# Residue replacements in a nanobody against a MarR-type protein

The target was an HTH marR-type domain-containing protein from Oceanospirillaceae.

Target sequence: MNHDANPGFLFADIGRLMRQRFQQQLDHSELTYAQARALIYISRYPGSRQVELAELMEIQPITLARLIDLLQQQQLVERRADPRDRRAYRLHTTAAAQNPLQQIRQIGAGIYEQMMDGLDARQRDELASSLVQIRSNLSGSQTPASTHPEPQPI

Starting nanobody, numbered sequentially along the chain: QVQLVESGGGLVQPGGSLRLSCAASGFIDGIDQVAWFRQAPGKEREGVSWLNLDVSRTTYVDSVKDRFTISRHNANNTVYLQMNMLKPEDTAIYYCAAEELLLILGVPLFEYYWGQGTQVTVSS

The two are predicted to dock like this:
Amino acid sequence: MNHDANPGFLFADIGRLMRQRFQQQLDHSELTYAQARALIYISRYPGSRQVELAELMEIQPITLARLIDLLQQQQLVERRADPRDRRAYRLHTTAAAQNPLQQIRQIGAGIYEQMMDGLDARQRDELASSLVQIRSNLSGSQTPASTHPEPQPI
Amino acid sequence: QVQLVESGGGLVQPGGSLRLSCAASGFIDGIDQVAWFRQAPGKEREGVSWLNLDVSRTTYVDSVKDRFTISRHNANNTVYLQMNMLKPEDTAIYYCAAEELLLILGVPLFEYYWGQGTQVTVSS
């Protein structure tokens, strides 16, 4: 029971449980969790180079390359040649990805809703604030502590 | 947190046009996409159009492609849906939604914020 209260163990367990639920809800899909995750990242960061995307996803470039091959075979993503580097490709989702992406987003929204069940608005805000501080501590950046974050254009 | 207010709905004849507006206010820093959804009576809410605010990329479901255009105006936090060549099957309550991608322990989760909706009725 001691590890249930330790934040380090809780982070690991929560991460595993989120991925497990995601995979379970994809059981009737042609996509694995890893493929769905890659598709979301490509959709969020269209035109990214493969190495940049692998870095964002925190996976090995060879692992991402295999996921992209599978997604391209399903016609959900395409590689476009990088005009400045002929050995590099820029990644895009296709129009065919729209319905799968909508389904994946609905799964992710459902899992988030389940996670937050039983937490009121104040508890959710306090959790987010604590997690933002923890991330900041680990990033090593000297991000200014601002009480009023400025709006960003995307 | 984020408040969305739709406007521009109404009654229109088949073949007509309407322009819906979605004005956003509140804490919008984490919003990466805005979408239009619609819900006809007795049916499930369905997505119609999406705008990626980061790169201004737009997507549409096939049933509205080439008839609907999602866009935004700089500086006023307003997203529009221009609806042309309207058909009776486009009759629905239209909702603006803002989507926040949440990367929690590397897992892509999502939260939606919804407006109250605006009625679009296409009839002769």

All structures were generated by a model, and all effects on binding were predicted from them rather than measured.

## Candidate 1: F27Y and T59S

With F27Y and T59S, the binder was predicted to hold the target about as firmly. Binder position 27, in CDR1, made no lasting target contact with either ring. In CDR2, T59 had hydrogen-bonded to target Q98, whereas the smaller serine simply rested against it. The starting design remained the parent sequence, the best so far and the basis for the next candidate.

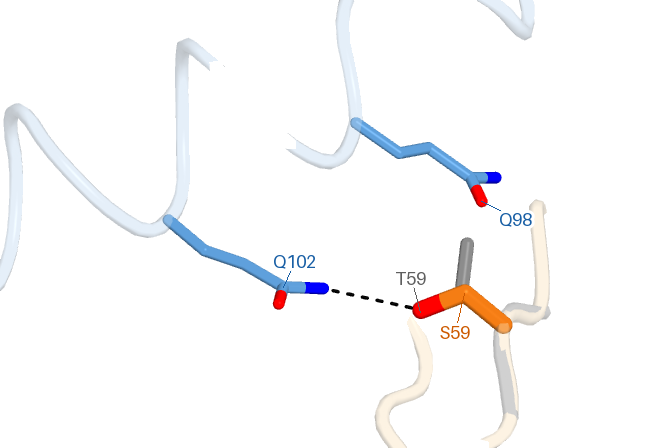
T59S near target Q98 and Q102, with the old binder laid onto the new pose, the old side chain gray, the new one orange and target residues blue. Here and below, any dashes link polar atoms that lie close in one sampled model; a bond that most other predictions lack is treated as absent in the text.

## Candidate 2: L103I and G106K

Tried L103I with G106K; binding dropped sharply, per the model. In the parent's CDR3, L103 lay against target Y41, and the G106 backbone hydrogen-bonded to target R37. The candidate could not be placed reliably. A long, positive lysine beside R37 might have caused crowding or repulsion, but this pair alone could not assign blame. Neither replacement was kept.

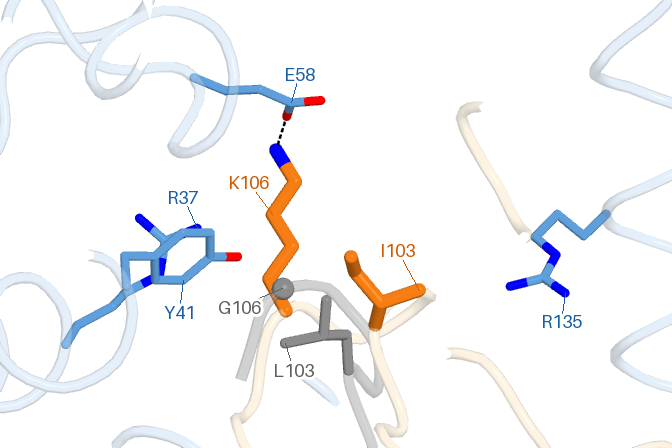
G106K and L103I, with target R37, Y41, E58 and R135.

## Candidate 3: D29F and D54E

Introduced into the binder, D29F and D54E gave a predicted affinity that was essentially conserved. D29 in CDR1 had only grazed target P151 and Q152, and phenylalanine found no steady partner. In CDR2, the salt bridge from D54 to target R44 dwindled to a faint contact with the longer glutamate, suggesting that the bridge was dispensable here. The parent sequence stayed unchanged.

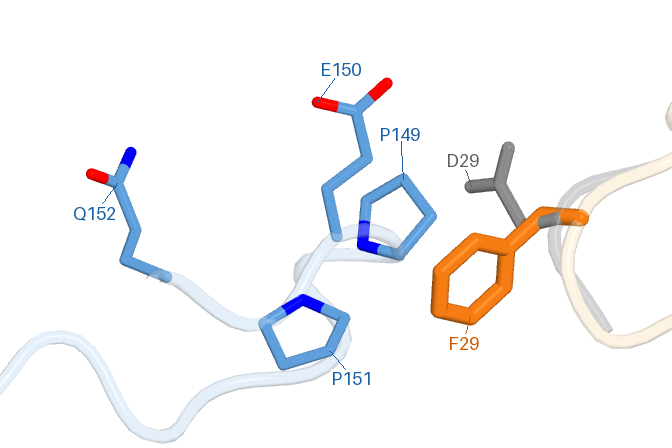
D29F, with target P149, E150, P151 and Q152.

## Candidate 4: L103I

Scoring L103I suggested roughly unchanged binding. Isoleucine met target Y41 as leucine had, so either hydrophobic shape seemed to suit that ring. Nearby, binder V107 gained contact with target R19, while binder P108 lost target Y33. The replacement was not adopted, but its neutrality pointed to G106K as the likely problem in candidate 2.

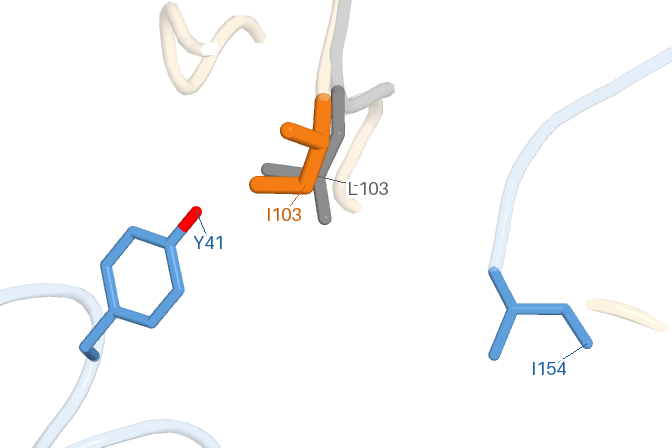
L103I, with target Y41 and I154.

## Candidate 5: V55M and G106L

When introduced into this binder, V55M and G106L severely impaired predicted binding. V55 in CDR2 had touched target P46, and G106 had bonded through its backbone to target R37; no dependable pose emerged afterward. Both a charged and an uncharged side chain at 106 had now accompanied large losses. That suggested a need for glycine's small size or backbone freedom, although V55M could have contributed. Both replacements were dropped.

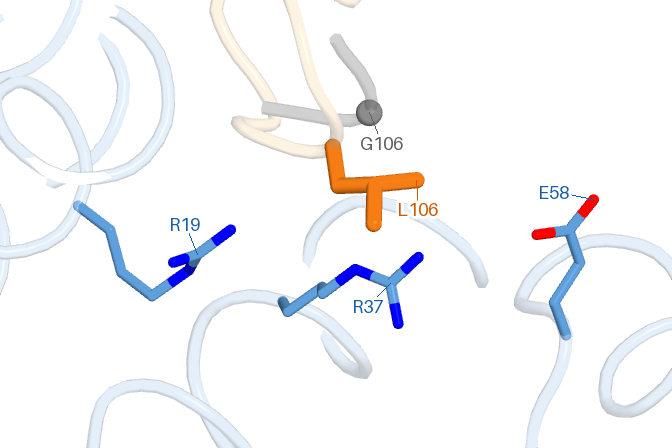
G106L, with target R19, R37 and E58.

## Candidate 6: R57Y

With R57Y, the binder was expected to bind the target more avidly. R57 in CDR2 had hydrogen-bonded to the backbone of target T93, but it also put a positive charge near target R80. Tyrosine instead lay against target P46 and H92 and hydrogen-bonded to H92. Trading repulsion for ring packing plausibly explained the gain.

Elsewhere, binder F37 reached target Q102 and binder N52 bonded to the backbone of target R44, while binder Q33 lost its hydrogen bond to target R105. This candidate became the parent sequence.

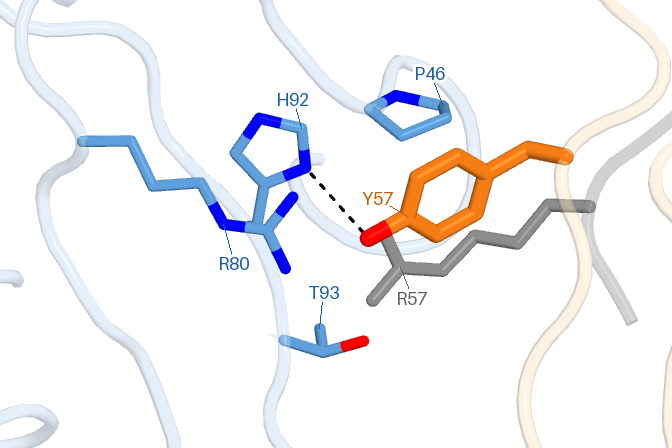
R57Y, with target P46, R80, H92 and T93.

## Candidate 7: W50S and L109I

With W50S and L109I, the binder held the target far less firmly in the model. W50 in CDR2 had covered target Q98 and hydrogen-bonded to Q102. L109 in CDR3 had filled a hydrophobic pocket formed by target M18, F22, G108, I111, Y112 and M115. The new pose was too uncertain to interpret. Losing the broad indole, moving the branch point within the pocket, or both could have been responsible. Neither change was retained.

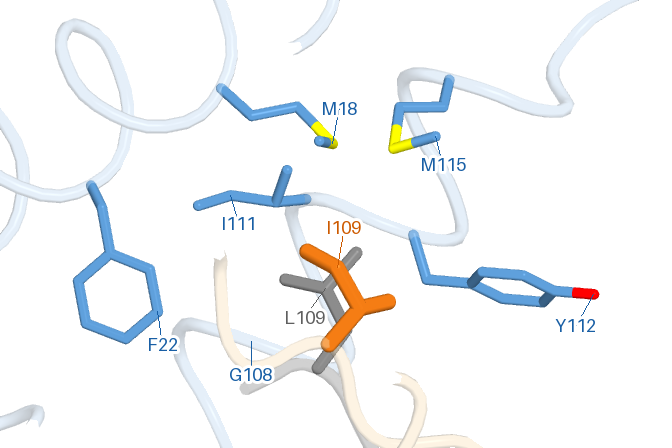
L109I, with target M18, F22, G108, I111, Y112 and M115.

## Candidate 8: L109G and Y112T

Tried L109G with Y112T; modelled binding fell steeply. Glycine removed the side chain that had occupied the pocket around target M18 and F22. Threonine replaced the binder's own Y112, which had hydrogen-bonded to target Q102 and leaned on target R105 and A109. No trustworthy complex was obtained, perhaps because CDR3 had lost so much nonpolar surface. The parent sequence stood.

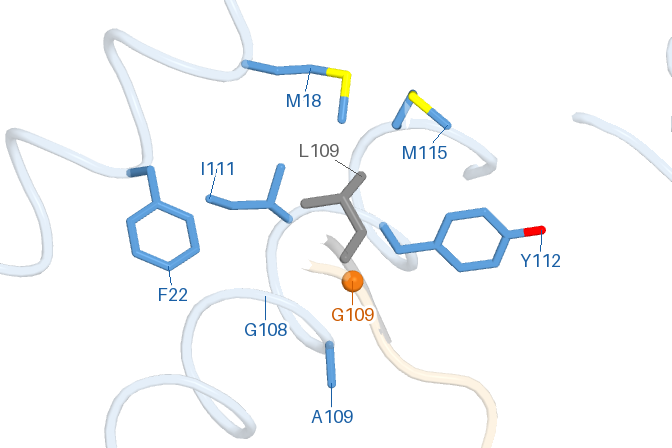
L109G, with target M18, F22, G108, A109, I111, Y112 and M115.

## Candidate 9: L109I and F110Y

Introduced together, L109I and F110Y gave a computed affinity that was badly compromised. Next to the pocket-filling L109, binder F110 had nestled against target I40, R105, G108 and A109, where an added hydroxyl might have been hard to accommodate. The model settled on no convincing arrangement. Every candidate altering L109 had fared much worse, but always alongside another replacement, so the need for leucine remained an inference. The pair was discarded.

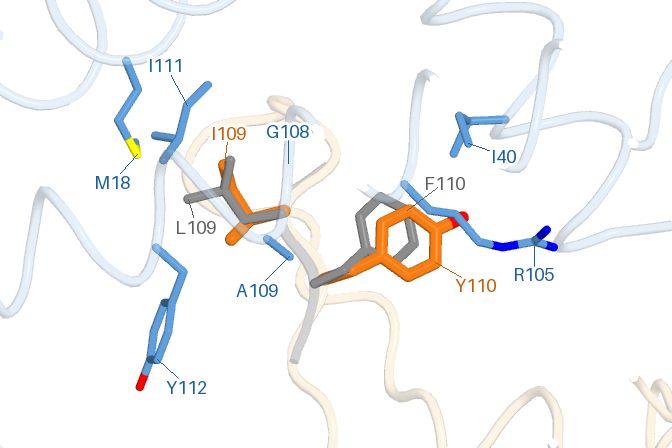
L109I and F110Y, with target M18, I40, R105, G108, A109, I111 and Y112.

## Candidate 10: T59V and V107P

Scoring T59V with V107P suggested much poorer binding. Valine at binder position 59 lacked the hydroxyl suited to hydrogen bonding with target Q98. V107 had sat against target M18, F22 and Y33, and a proline directly before binder P108 may have distorted CDR3. Without a reliable pose or separate tests, these explanations could not be distinguished. Neither replacement went forward.

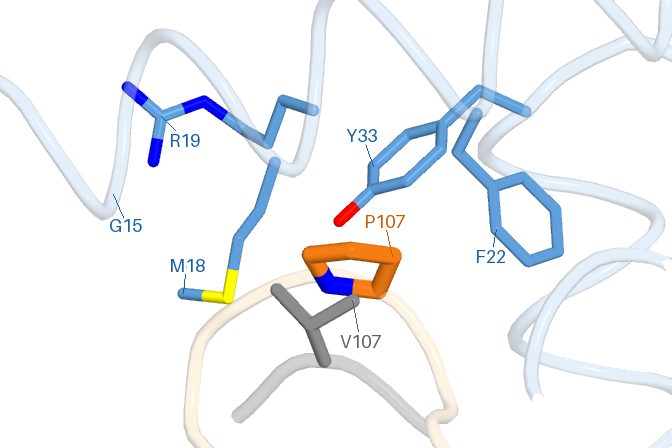
V107P, with target G15, M18, R19, F22 and Y33.

## Candidate 11: Q33N

When introduced into this binder, Q33N impaired predicted binding. Q33 in CDR1 had only brushed target S43 and R105, and the shorter asparagine kept a marginal contact with R105. Binder L101 also gained contact with target I40. These small changes did not explain the decline, and the parent sequence was retained.

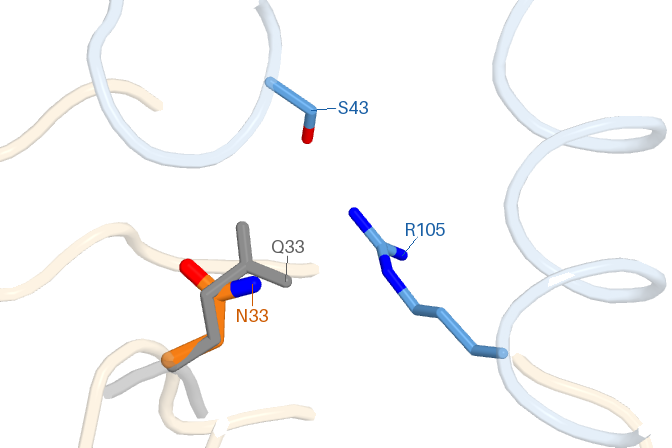
Q33N, with target S43 and R105.

## Candidate 12: S56D and E111K

With S56D and E111K, the binder was predicted to bind more avidly. Position 56 in CDR2 had no persistent target contact before or after. In CDR3, K111 lay against target Y112 as glutamate had, although it brought a like charge near target R124. Binder E99 gained a salt bridge to target R44 as binder D54 lost its own, and binder V55 and P108 loosened from target P46 and Y33, respectively.

These mixed changes offered no clear cause, and neither replacement could be credited alone. Both joined R57Y in the parent sequence.

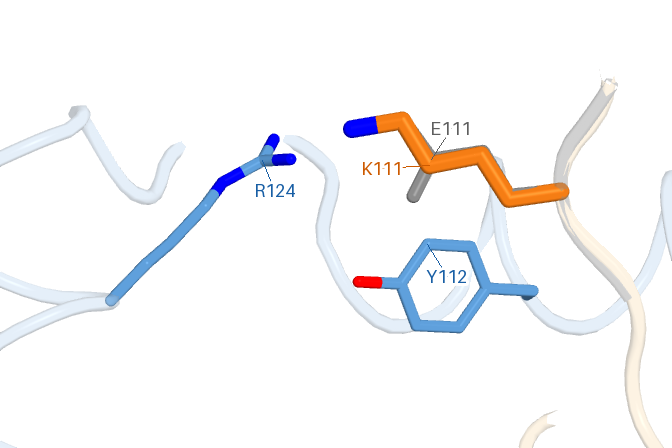
E111K, with target Y112 and R124.

## Candidate 13: G30E

Tried G30E; binding dropped heavily, per the model. Neither residue at this CDR1 position engaged the target consistently. Binder F37 lost target Q102 and binder Y57 lost its hydrogen bond to target H92, although binder Q33 regained its bond to target R105 and binder P108 returned to target Y33. The effect seemed indirect, perhaps because glycine permitted a loop shape that glutamate disfavored. G30 was kept.

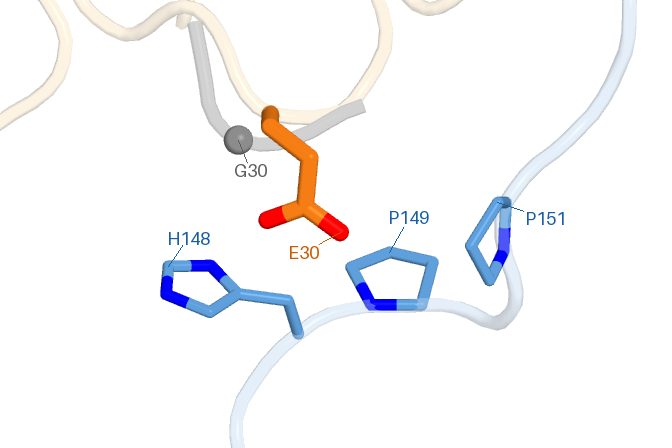
G30E, with target H148, P149 and P151.

## Candidate 14: W50N and F110W

Introduced into the binder, W50N and F110W gave a predicted affinity that was compromised. W50 had covered target Q98 and Q102 and hydrogen-bonded to the latter, whereas asparagine scarcely reached Q102. W110 kept the phenylalanine's partners and added target I104, but the pose shifted.

Binder D32 switched its salt bridge from target R44 to R105, and binder Q33 engaged target Q102 and R105, while binder F37 and N52 lost their holds on target Q102 and R44. Either the smaller residue at 50 or the bulkier ring at 110 could have driven the shift. Both were set aside.

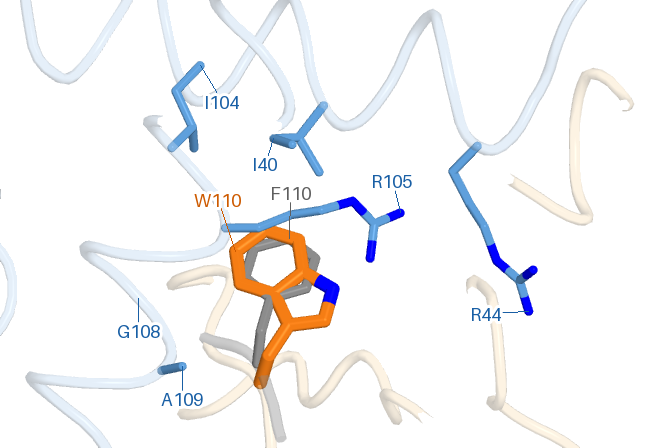
F110W, with target I40, R44, I104, R105, G108 and A109.

## Candidate 15: L102T and F110L

Scoring L102T with F110L suggested far poorer binding. L102 in CDR3 had rested on target Y112, a contact that the smaller, more polar threonine did not maintain. L110 still met target R105 and A109 and formed a backbone hydrogen bond with G108, but no longer reached I40. Binder F37, W50 and N52 also lost contacts. Gains elsewhere, including binder L101 against target I40, apparently did not compensate. The parent sequence was unchanged.

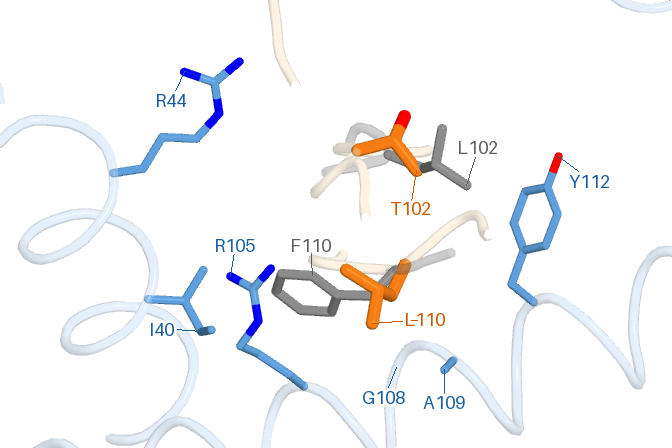
F110L and L102T, with target I40, R44, R105, G108, A109 and Y112.

## Candidate 16: L103G

When introduced into this binder, L103G weakened computed binding. The contact with target Y41 disappeared, although binder P108 and F110 picked up target Y33 and R44, respectively. Since isoleucine had been tolerated, position 103 appeared to need hydrophobic bulk more than leucine's exact shape. L103 stayed.

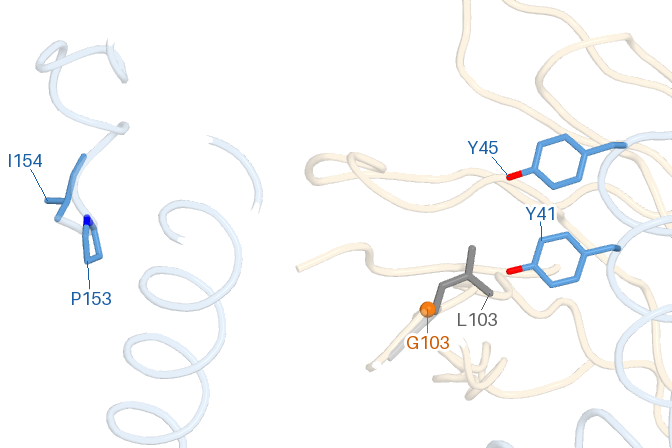
L103G, with target Y41, Y45, P153 and I154.

## Candidate 17: V55A

With V55A, the binder was expected to bind less avidly. Valine and alanine both only skimmed target P46, so the local contact explained little. The cost may have arisen elsewhere: binder F37 left target Q102, Y57 lost its hydrogen bond to target H92, and E99 lost its salt bridge to target R44, despite new contacts from binder D32 and P108. The replacement was not kept.

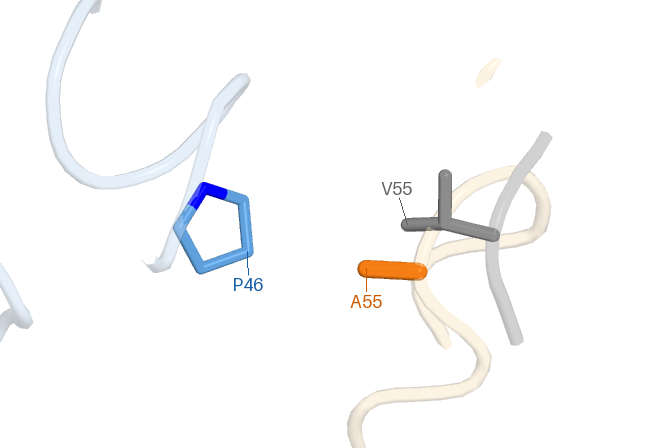
V55A, with target P46.

## Candidate 18: Q33N and T58P

With Q33N and T58P, the binder held the target more firmly in the model. In this parent, Q33 had lain against target R44, whereas N33 only grazed target R105. Position 58 in CDR2 made no steady contact with either side chain. Binder D32 settled against target R44, binder N52 met target P46, and binder D54 recovered its salt bridge to R44. Binder E99 lost its bridge to R44, and binder F37 lost target Q102.

Q33N alone had been unfavorable in an earlier parent, so proline may have helped by stiffening CDR2. However, T58P was never tested alone, and the background had changed. Both replacements were carried forward.

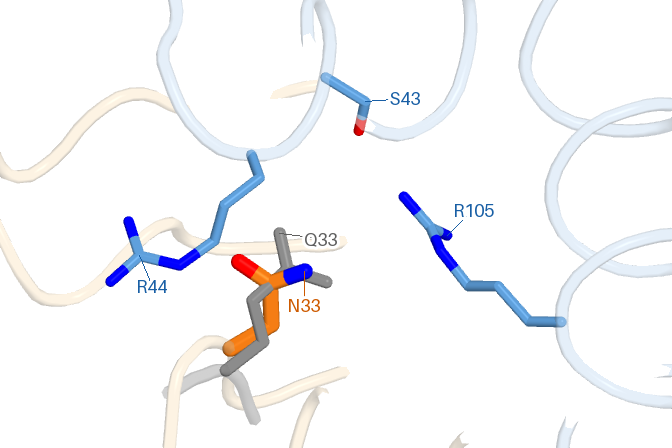
Q33N, with target S43, R44 and R105.

## The resulting design

Candidate 18 was the best overall, carrying Q33N, S56D, R57Y, T58P and E111K. Its predicted binding was far better than that of the starting nanobody, and its interface was modelled with confidence.

Final sequence: QVQLVESGGGLVQPGGSLRLSCAASGFIDGIDNVAWFRQAPGKEREGVSWLNLDVDYPTYVDSVKDRFTISRHNANNTVYLQMNMLKPEDTAIYYCAAEELLLILGVPLFKYYWGQGTQVTVSS

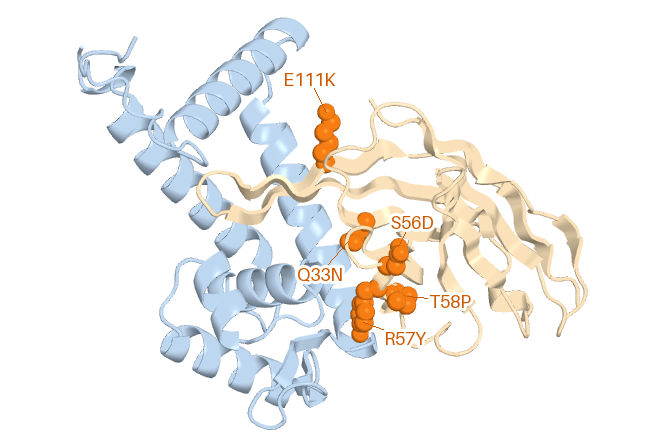
The whole final complex, with the target pale blue, the binder pale orange and side chains that differ from the start as orange spheres.

## What this target wants from a binder

The predictions favored a hydrophobic CDR3 spread across the target's helices. Binder I104, L105, V107 and L109 gathered around target M18, with L109 also reaching target F22, I111 and Y112. Binder L102 covered target Y112, and F110 lay between target I40 and A109. Leucine at 109 and phenylalanine at 110 looked preferable, though that evidence came from paired replacements. Position 103 accepted leucine or isoleucine against target Y41, and glycine appeared best at 106, beside target R37.

Around that core, the predictions favored aromatic and polar partners. Binder W50 covered target Q98 and Q102, while acidic D32, D54 and E99 paired with target R44 or R105. Tyrosine at 57, against target P46 and H92, was the only gain traced to a single replacement. S56D with E111K, and Q33N with T58P, were supported only as pairs.

The predictions argued against arginine at binder position 57 near target R80, large side chains at 106, and stripping hydrophobic bulk from CDR3. They also favored keeping binder G30 and V55, where replacements were costly despite little direct contact with the target.